# Design review of an antibody Fv against a Bacillales SCP2 domain-containing protein

Target, an SCP2 domain-containing protein from Bacillales: MGNPLNALSLDEIWAKIGQELEAKPEPIQDEHIRYEFIIDEKGEVTRWQLLLDKGRAEIFPGIAGEPACTLELSGKHFRKLLTGDLNSMAAFMTGKLKVFGNVGFALKLENLLKEYQFTG

Starting Fv, with heavy (HC) and light (LC) chains each numbered sequentially: VH: QVQLQQSGAELVKPGASVKLSCTPSGFKSTYYIIQWVKQRPEQGLEWIGRIFLKFGVSKYDPKFQGKATITADTSSNTAYLQLSSLTSEDTAVYYCASSDPSISNFNAMAYWGQGTTVTVSS VL: DIEMTQSPSSLGVSVGEKVTMSCKSSQNILEDDEPEKKLAWYQQKPGQSPKLLIYWASNRYSGVPDRFTGTGSGTDFTLTISSVKAEDLAVYYCQQNYNGVFTFGAGTKLELK

All structures, and all gains, losses and neutral results, were computed rather than measured.

## 1. HC P101S/N105T

For HC P101S/N105T, predicted binding improved. In CDR-H3, P101 had made no stable contact, whereas S101 formed a backbone hydrogen bond to target K16. HC N105 had grazed target L8, and T105 had no lasting contact. Nearby HC I103 gained packing against target L8 and K16, although HC R50 lost its salt bridge to target D11. Removing proline frees a backbone amide and may have let the loop settle, but neither replacement was tested alone. The mutant became the parent sequence.

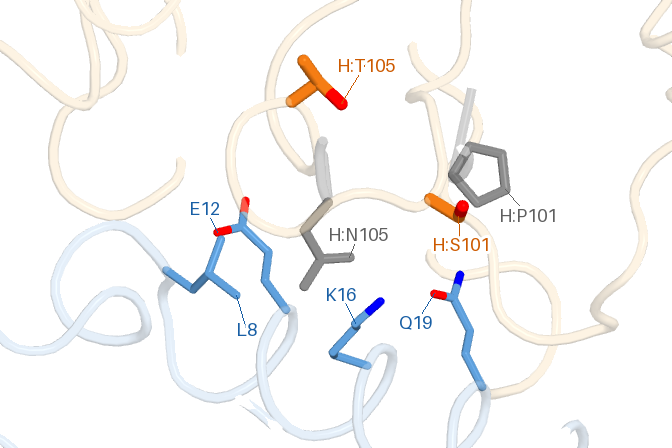
HC P101S/N105T near target L8, E12, K16 and Q19, with old side chains gray, new ones orange and target residues blue. Dashes in these pictures mark polar contacts in a single prediction; only those that persist from model to model count as bonds in the text.

## 2. HC S29R/F52G

Once HC S29R/F52G was present, the modelled hold on the target loosened greatly. S29 in CDR-H1 had hydrogen-bonded to target E22 and rested against Q19, while F52 in CDR-H2 had covered target D11, E12 and A15. The mutant could not be placed reliably. Glycine presumably left that helical patch bare, and arginine may have crowded the serine's site. The parent sequence was kept.

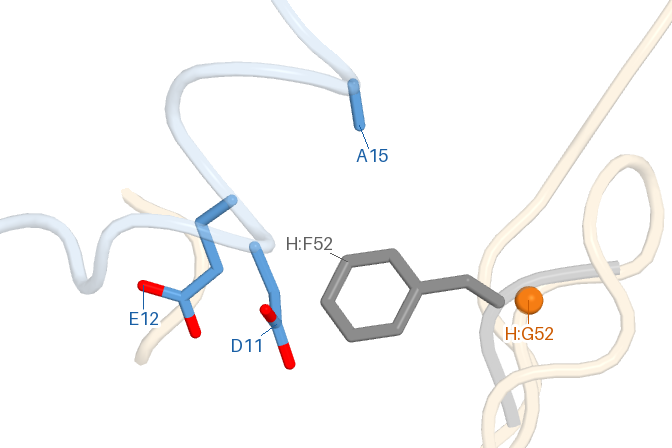
HC F52G, laid onto the parent's pose, beside target D11, E12 and A15.

## 3. HC I103K and LC D33Y/K37T

With HC I103K and LC D33Y/K37T, the Fv was predicted to bind much less tightly. HC I103 had lain in a largely nonpolar patch including target P4, L5, L8 and F118, where a charge would probably be costly to bury. In CDR-L1, K37 had touched target A7 and D33 had no regular partner. No dependable complex emerged to separate these effects, and the replacements were dropped.

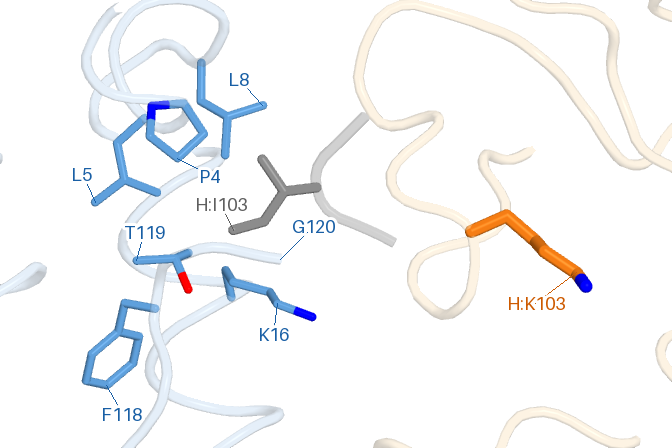
HC I103K, laid onto the parent's pose, among target P4, L5, L8, K16 and F118.

## 4. HC T30Y/F106Y and LC E31Y

When HC T30Y/F106Y and LC E31Y were applied, computed binding went down sharply. HC T30 had hydrogen-bonded to target E22 through both backbone and side chain, and HC F106 had packed against target L8, E12, A15, K16 and Q19. LC E31 had only brushed target K42. Either HC site may have lacked room for tyrosine, but the mutant's position was too uncertain to tell. The parent sequence stood.

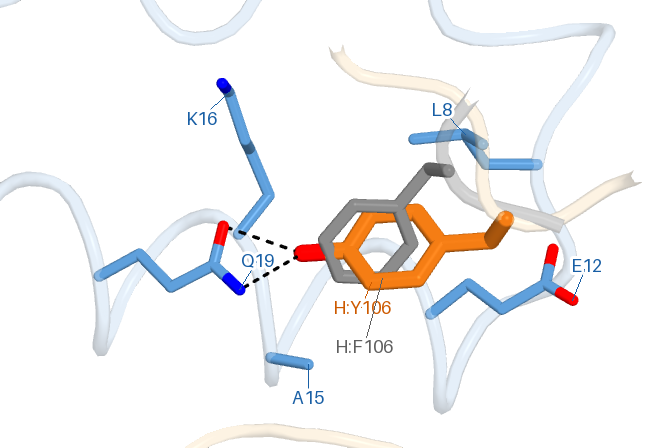
HC F106Y with target L8, E12, A15, K16 and Q19.

## 5. HC Y31F/F55Y and LC K37L

For HC Y31F/F55Y and LC K37L, the predicted outcome was a loss of affinity. HC F31 preserved the ring's packing but, lacking a hydroxyl, lost the hydrogen bond to the backbone of target A57. HC Y55 still met target W48, I59 and P61 but no longer W14 or A15, suggesting that this nonpolar site accommodated a hydroxyl poorly. LC L37 kept target A7 and added M1. None of these replacements was retained.

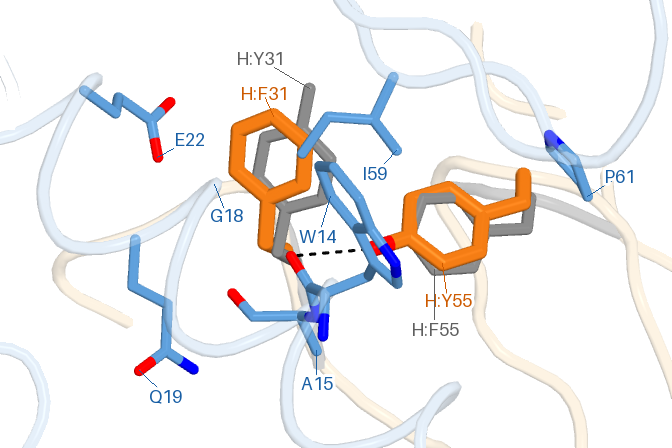
HC Y31F/F55Y with target W14, A15, G18, Q19, E22, I59 and P61.

## 6. HC F52H

In the case of HC F52H, predicted binding suffered badly. Phenylalanine had packed against target D11, E12 and A15, and histidine gave no trustworthy bound arrangement. This lone replacement showed the position's sensitivity. Despite the nearby acids, the site seemed to favor a larger, nonpolar ring lying over alanine and the carbon portions of those side chains. The parent sequence was unchanged.

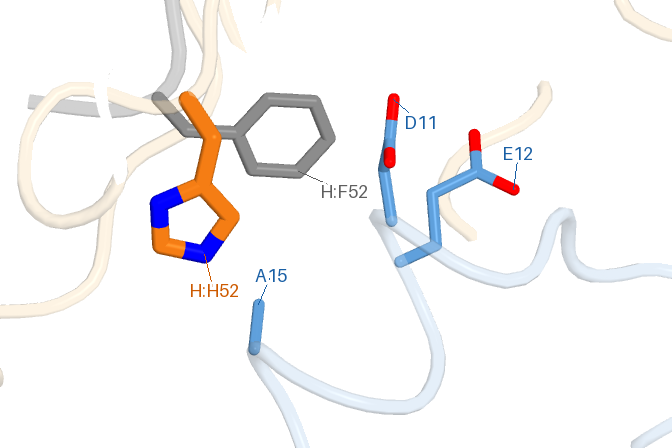
HC F52H beside target D11, E12 and A15.

## 7. HC T30S/V57I

With HC T30S/V57I present, the modelled hold stayed about the same. HC S30 kept threonine's hydrogen bonds to target E22, so the methyl group appeared dispensable. In CDR-H2, I57 reached target W48 as well as valine's partner, P61. Contacts elsewhere were traded: HC R50 regained its salt bridge to target D11, while HC S101 lost its bond to target K16. The mutant was not carried forward.

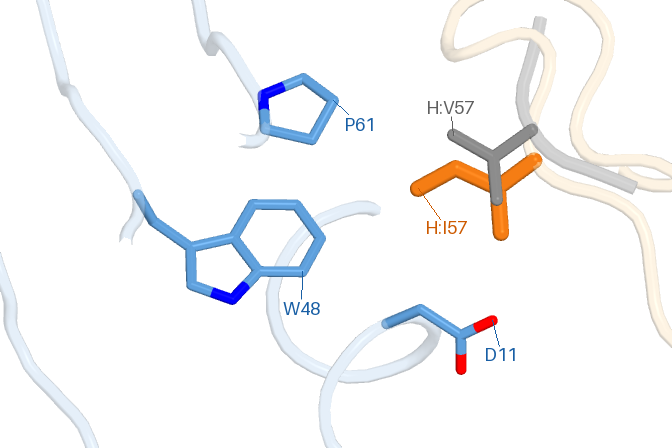
HC V57I near target D11, W48 and P61.

## 8. HC Y31A/F52H and LC K37L

With HC Y31A/F52H and LC K37L, the Fv was expected to bind far less tightly. Alanine removed the HC Y31 ring that had spanned target A15, G18, E22 and I59, and leucine replaced the LC lysine beside target A7. No reliable placement was found. Because HC F52H had been very damaging alone, the cost of the other replacements could not be judged. The parent sequence remained.

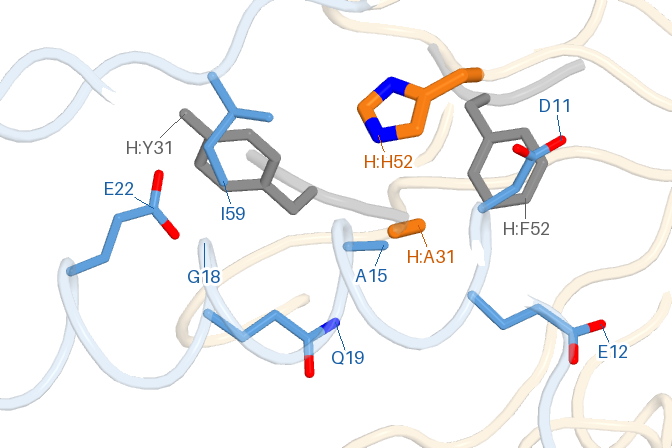
HC Y31A/F52H, laid onto the parent's pose, with target D11, E12, A15, G18, E22 and I59.

## 9. HC F106L and LC K37R/N97D

When HC F106L and LC K37R/N97D were applied, computed binding stayed roughly flat. The smaller HC L106 kept target L8 and K16 but gave up E12, A15 and Q19. LC R37 extended beyond target A7 to M1 and P4 and hydrogen-bonded to the G2 backbone. In CDR-L3, D97 put a negative charge near target E12, which asparagine had only skimmed. Gains and penalties may have cancelled, and the parent sequence was kept.

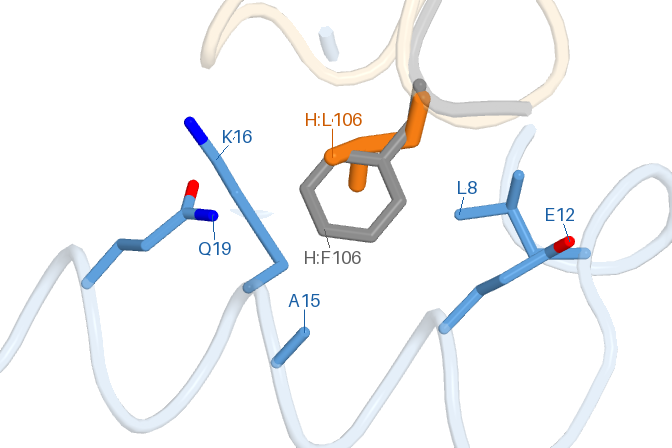
HC F106L with target L8, E12, A15, K16 and Q19.

## 10. HC Y31D and LC E34L/K37M

The prediction for HC Y31D and LC E34L/K37M was a large loss of affinity. HC D31 exchanged a broadly packed ring for a short acid near target E22, plausibly adding repulsion to lost packing. LC E34 had lightly touched target G2, N3 and N6, and LC K37 had contacted target A7. Without a credible complex, the cause remained uncertain. The mutant was set aside.

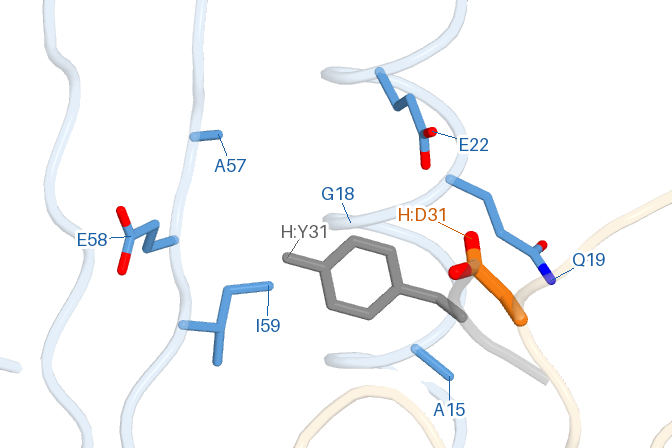
HC Y31D among target A15, G18, Q19, E22, A57, E58 and I59.

## 11. HC F106L/N107S

As for HC F106L/N107S, predicted binding suffered. HC L106 again covered less than phenylalanine, keeping only target E12 and K16. HC N107 had hydrogen-bonded to the backbone of target A7, whereas S107 bonded through its own backbone to target E12. Since HC F106L had also appeared in a neutral mutant, the loss could have reflected the serine or the absence of compensation from LC R37. Neither replacement was kept.

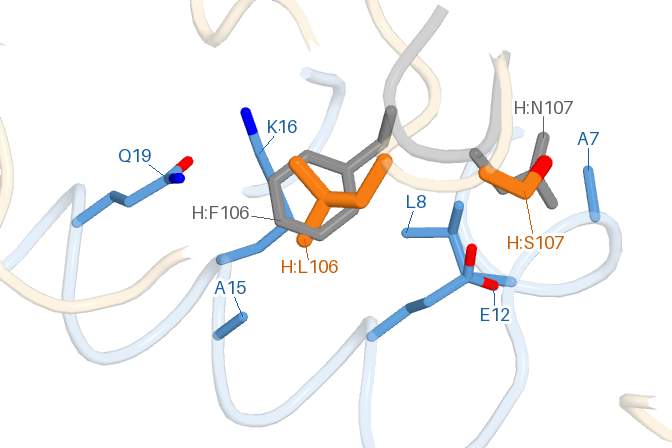
HC F106L/N107S near target A7, L8, E12, A15, K16 and Q19.

## 12. HC I33D

Once HC I33D was present, the modelled hold tightened. I33 in CDR-H1 had made only glancing contact with target E12, and D33 had no persistent partner. The HC S101 bond to target K16 disappeared, as did packing of HC S29 on target Q19 and HC I103 on target L8. The contacts did not explain the improvement. This mutant became the parent sequence.

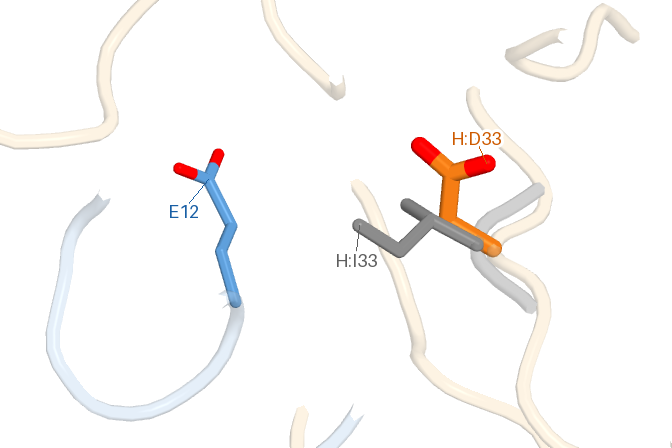
HC I33D beside target E12.

## 13. HC S29Q/F52R/F106H

With HC S29Q/F52R/F106H, the Fv was predicted to bind much more weakly. HC S29 had hydrogen-bonded to target E22, and both phenylalanines had packed against target E12 and A15. Arginine might have complemented target D11 and E12, yet no well-defined complex resulted. This fitted a preference for nonpolar rings over that helix, without isolating any replacement. The parent sequence stood.

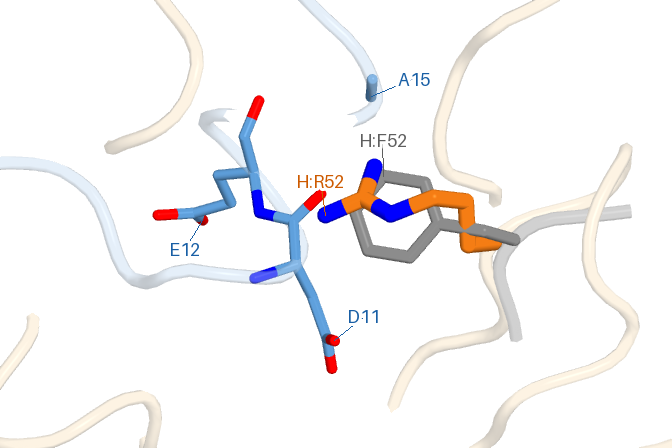
HC F52R beside target D11, E12 and A15.

## 14. HC V57K and LC E31Y/E34D

When HC V57K and LC E31Y/E34D were applied, computed binding went up. HC K57 kept valine's contact with target P61, added W48 and formed a salt bridge with D11, using both its carbon chain and its charge. LC E31 had lacked a stable contact, but Y31 packed against target N6, E41, K42, K76 and R79 and hydrogen-bonded to E41. Neighboring LC L30 gained a backbone hydrogen bond to target K42, while LC position 34 stayed unengaged.

The lysine and tyrosine were both plausible contributors, though neither was isolated. LC E31Y had also been in mutant 4, which suggested that the HC replacements lay behind that loss. The present mutant became the parent sequence.

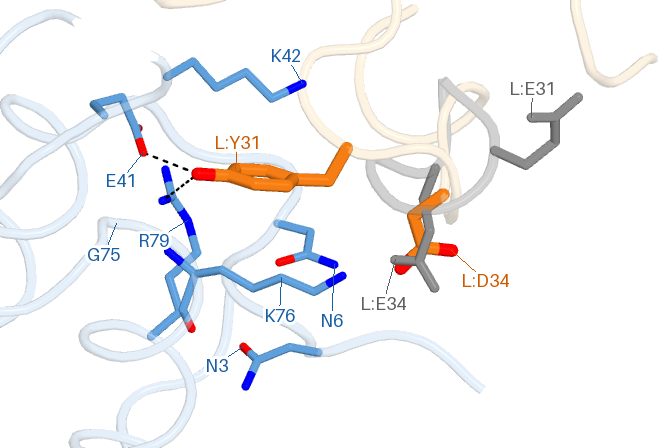
LC E31Y/E34D, with the parent laid onto the mutant's pose, near target N6, E41, K42, K76 and R79.

## 15. HC F55P/F106K

For HC F55P/F106K, the predicted outcome was a steep loss of affinity. HC P55 kept target P61 but abandoned W14, A15, W48 and I59. HC K106 touched target L8 instead of E12 and A15. The Fv shifted, and the LC L30 bond to target K42 was lost. Removing both rings probably deprived the interface of central nonpolar support. The parent sequence was retained.

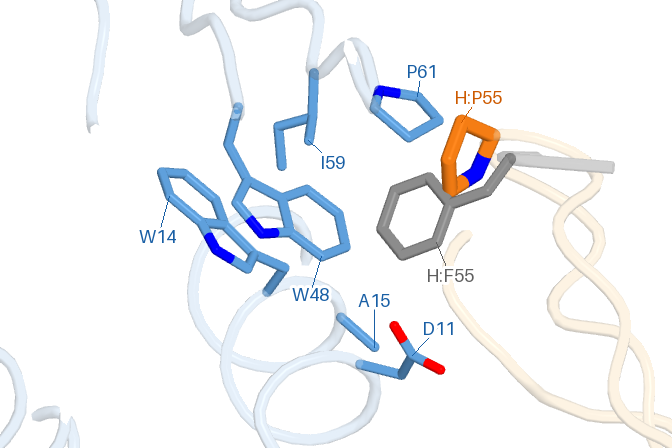
HC F55P with target D11, W14, A15, W48, I59 and P61.

## The final design and the target's preferences

Mutant 14 was the best overall, with far better predicted binding than the starting Fv. It carried HC I33D/V57K/P101S/N105T and LC E31Y/E34D, and its interface was modelled with confidence.

Final sequence: VH: QVQLQQSGAELVKPGASVKLSCTPSGFKSTYYDIQWVKQRPEQGLEWIGRIFLKFGKSKYDPKFQGKATITADTSSNTAYLQLSSLTSEDTAVYYCASSDSSISTFNAMAYWGQGTTVTVSS VL: DIEMTQSPSSLGVSVGEKVTMSCKSSQNILYDDDPEKKLAWYQQKPGQSPKLLIYWASNRYSGVPDRFTGTGSGTDFTLTISSVKAEDLAVYYCQQNYNGVFTFGAGTKLELK

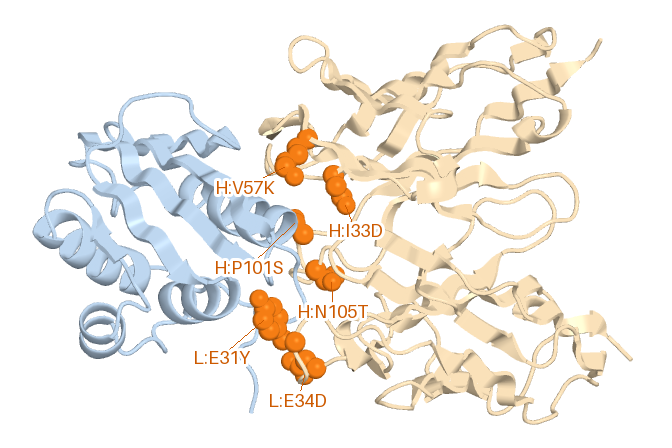
The final complex, with the target pale blue, the binder pale orange and side chains that differ from the start as orange spheres.

The predictions favored aromatic packing along the target helix from D11 to E22 and the adjoining strands. HC F52 and F106 covered target E12 and A15, HC F55 sat on the nonpolar patch around target W14, W48 and I59, and HC Y31 spanned target A15 to E22. Around this core they favored small hydroxyl side chains at HC 29 and 30 for target E22, positive charges at HC 50 and 57 for target E12 and D11, and tyrosine at LC 31 for target E41 and K42. HC S101/T105 was favored as a pair, and HC D33 for reasons that remained unclear.

The clearest thing to avoid was replacing HC F52, where even histidine alone sharply lowered predicted binding. Combined mutants also argued, less directly, against removing the ring at HC 31 or 55, adding a hydroxyl at HC 55, placing bulky residues at HC 29 or 30, and introducing charge at HC 103 or 106.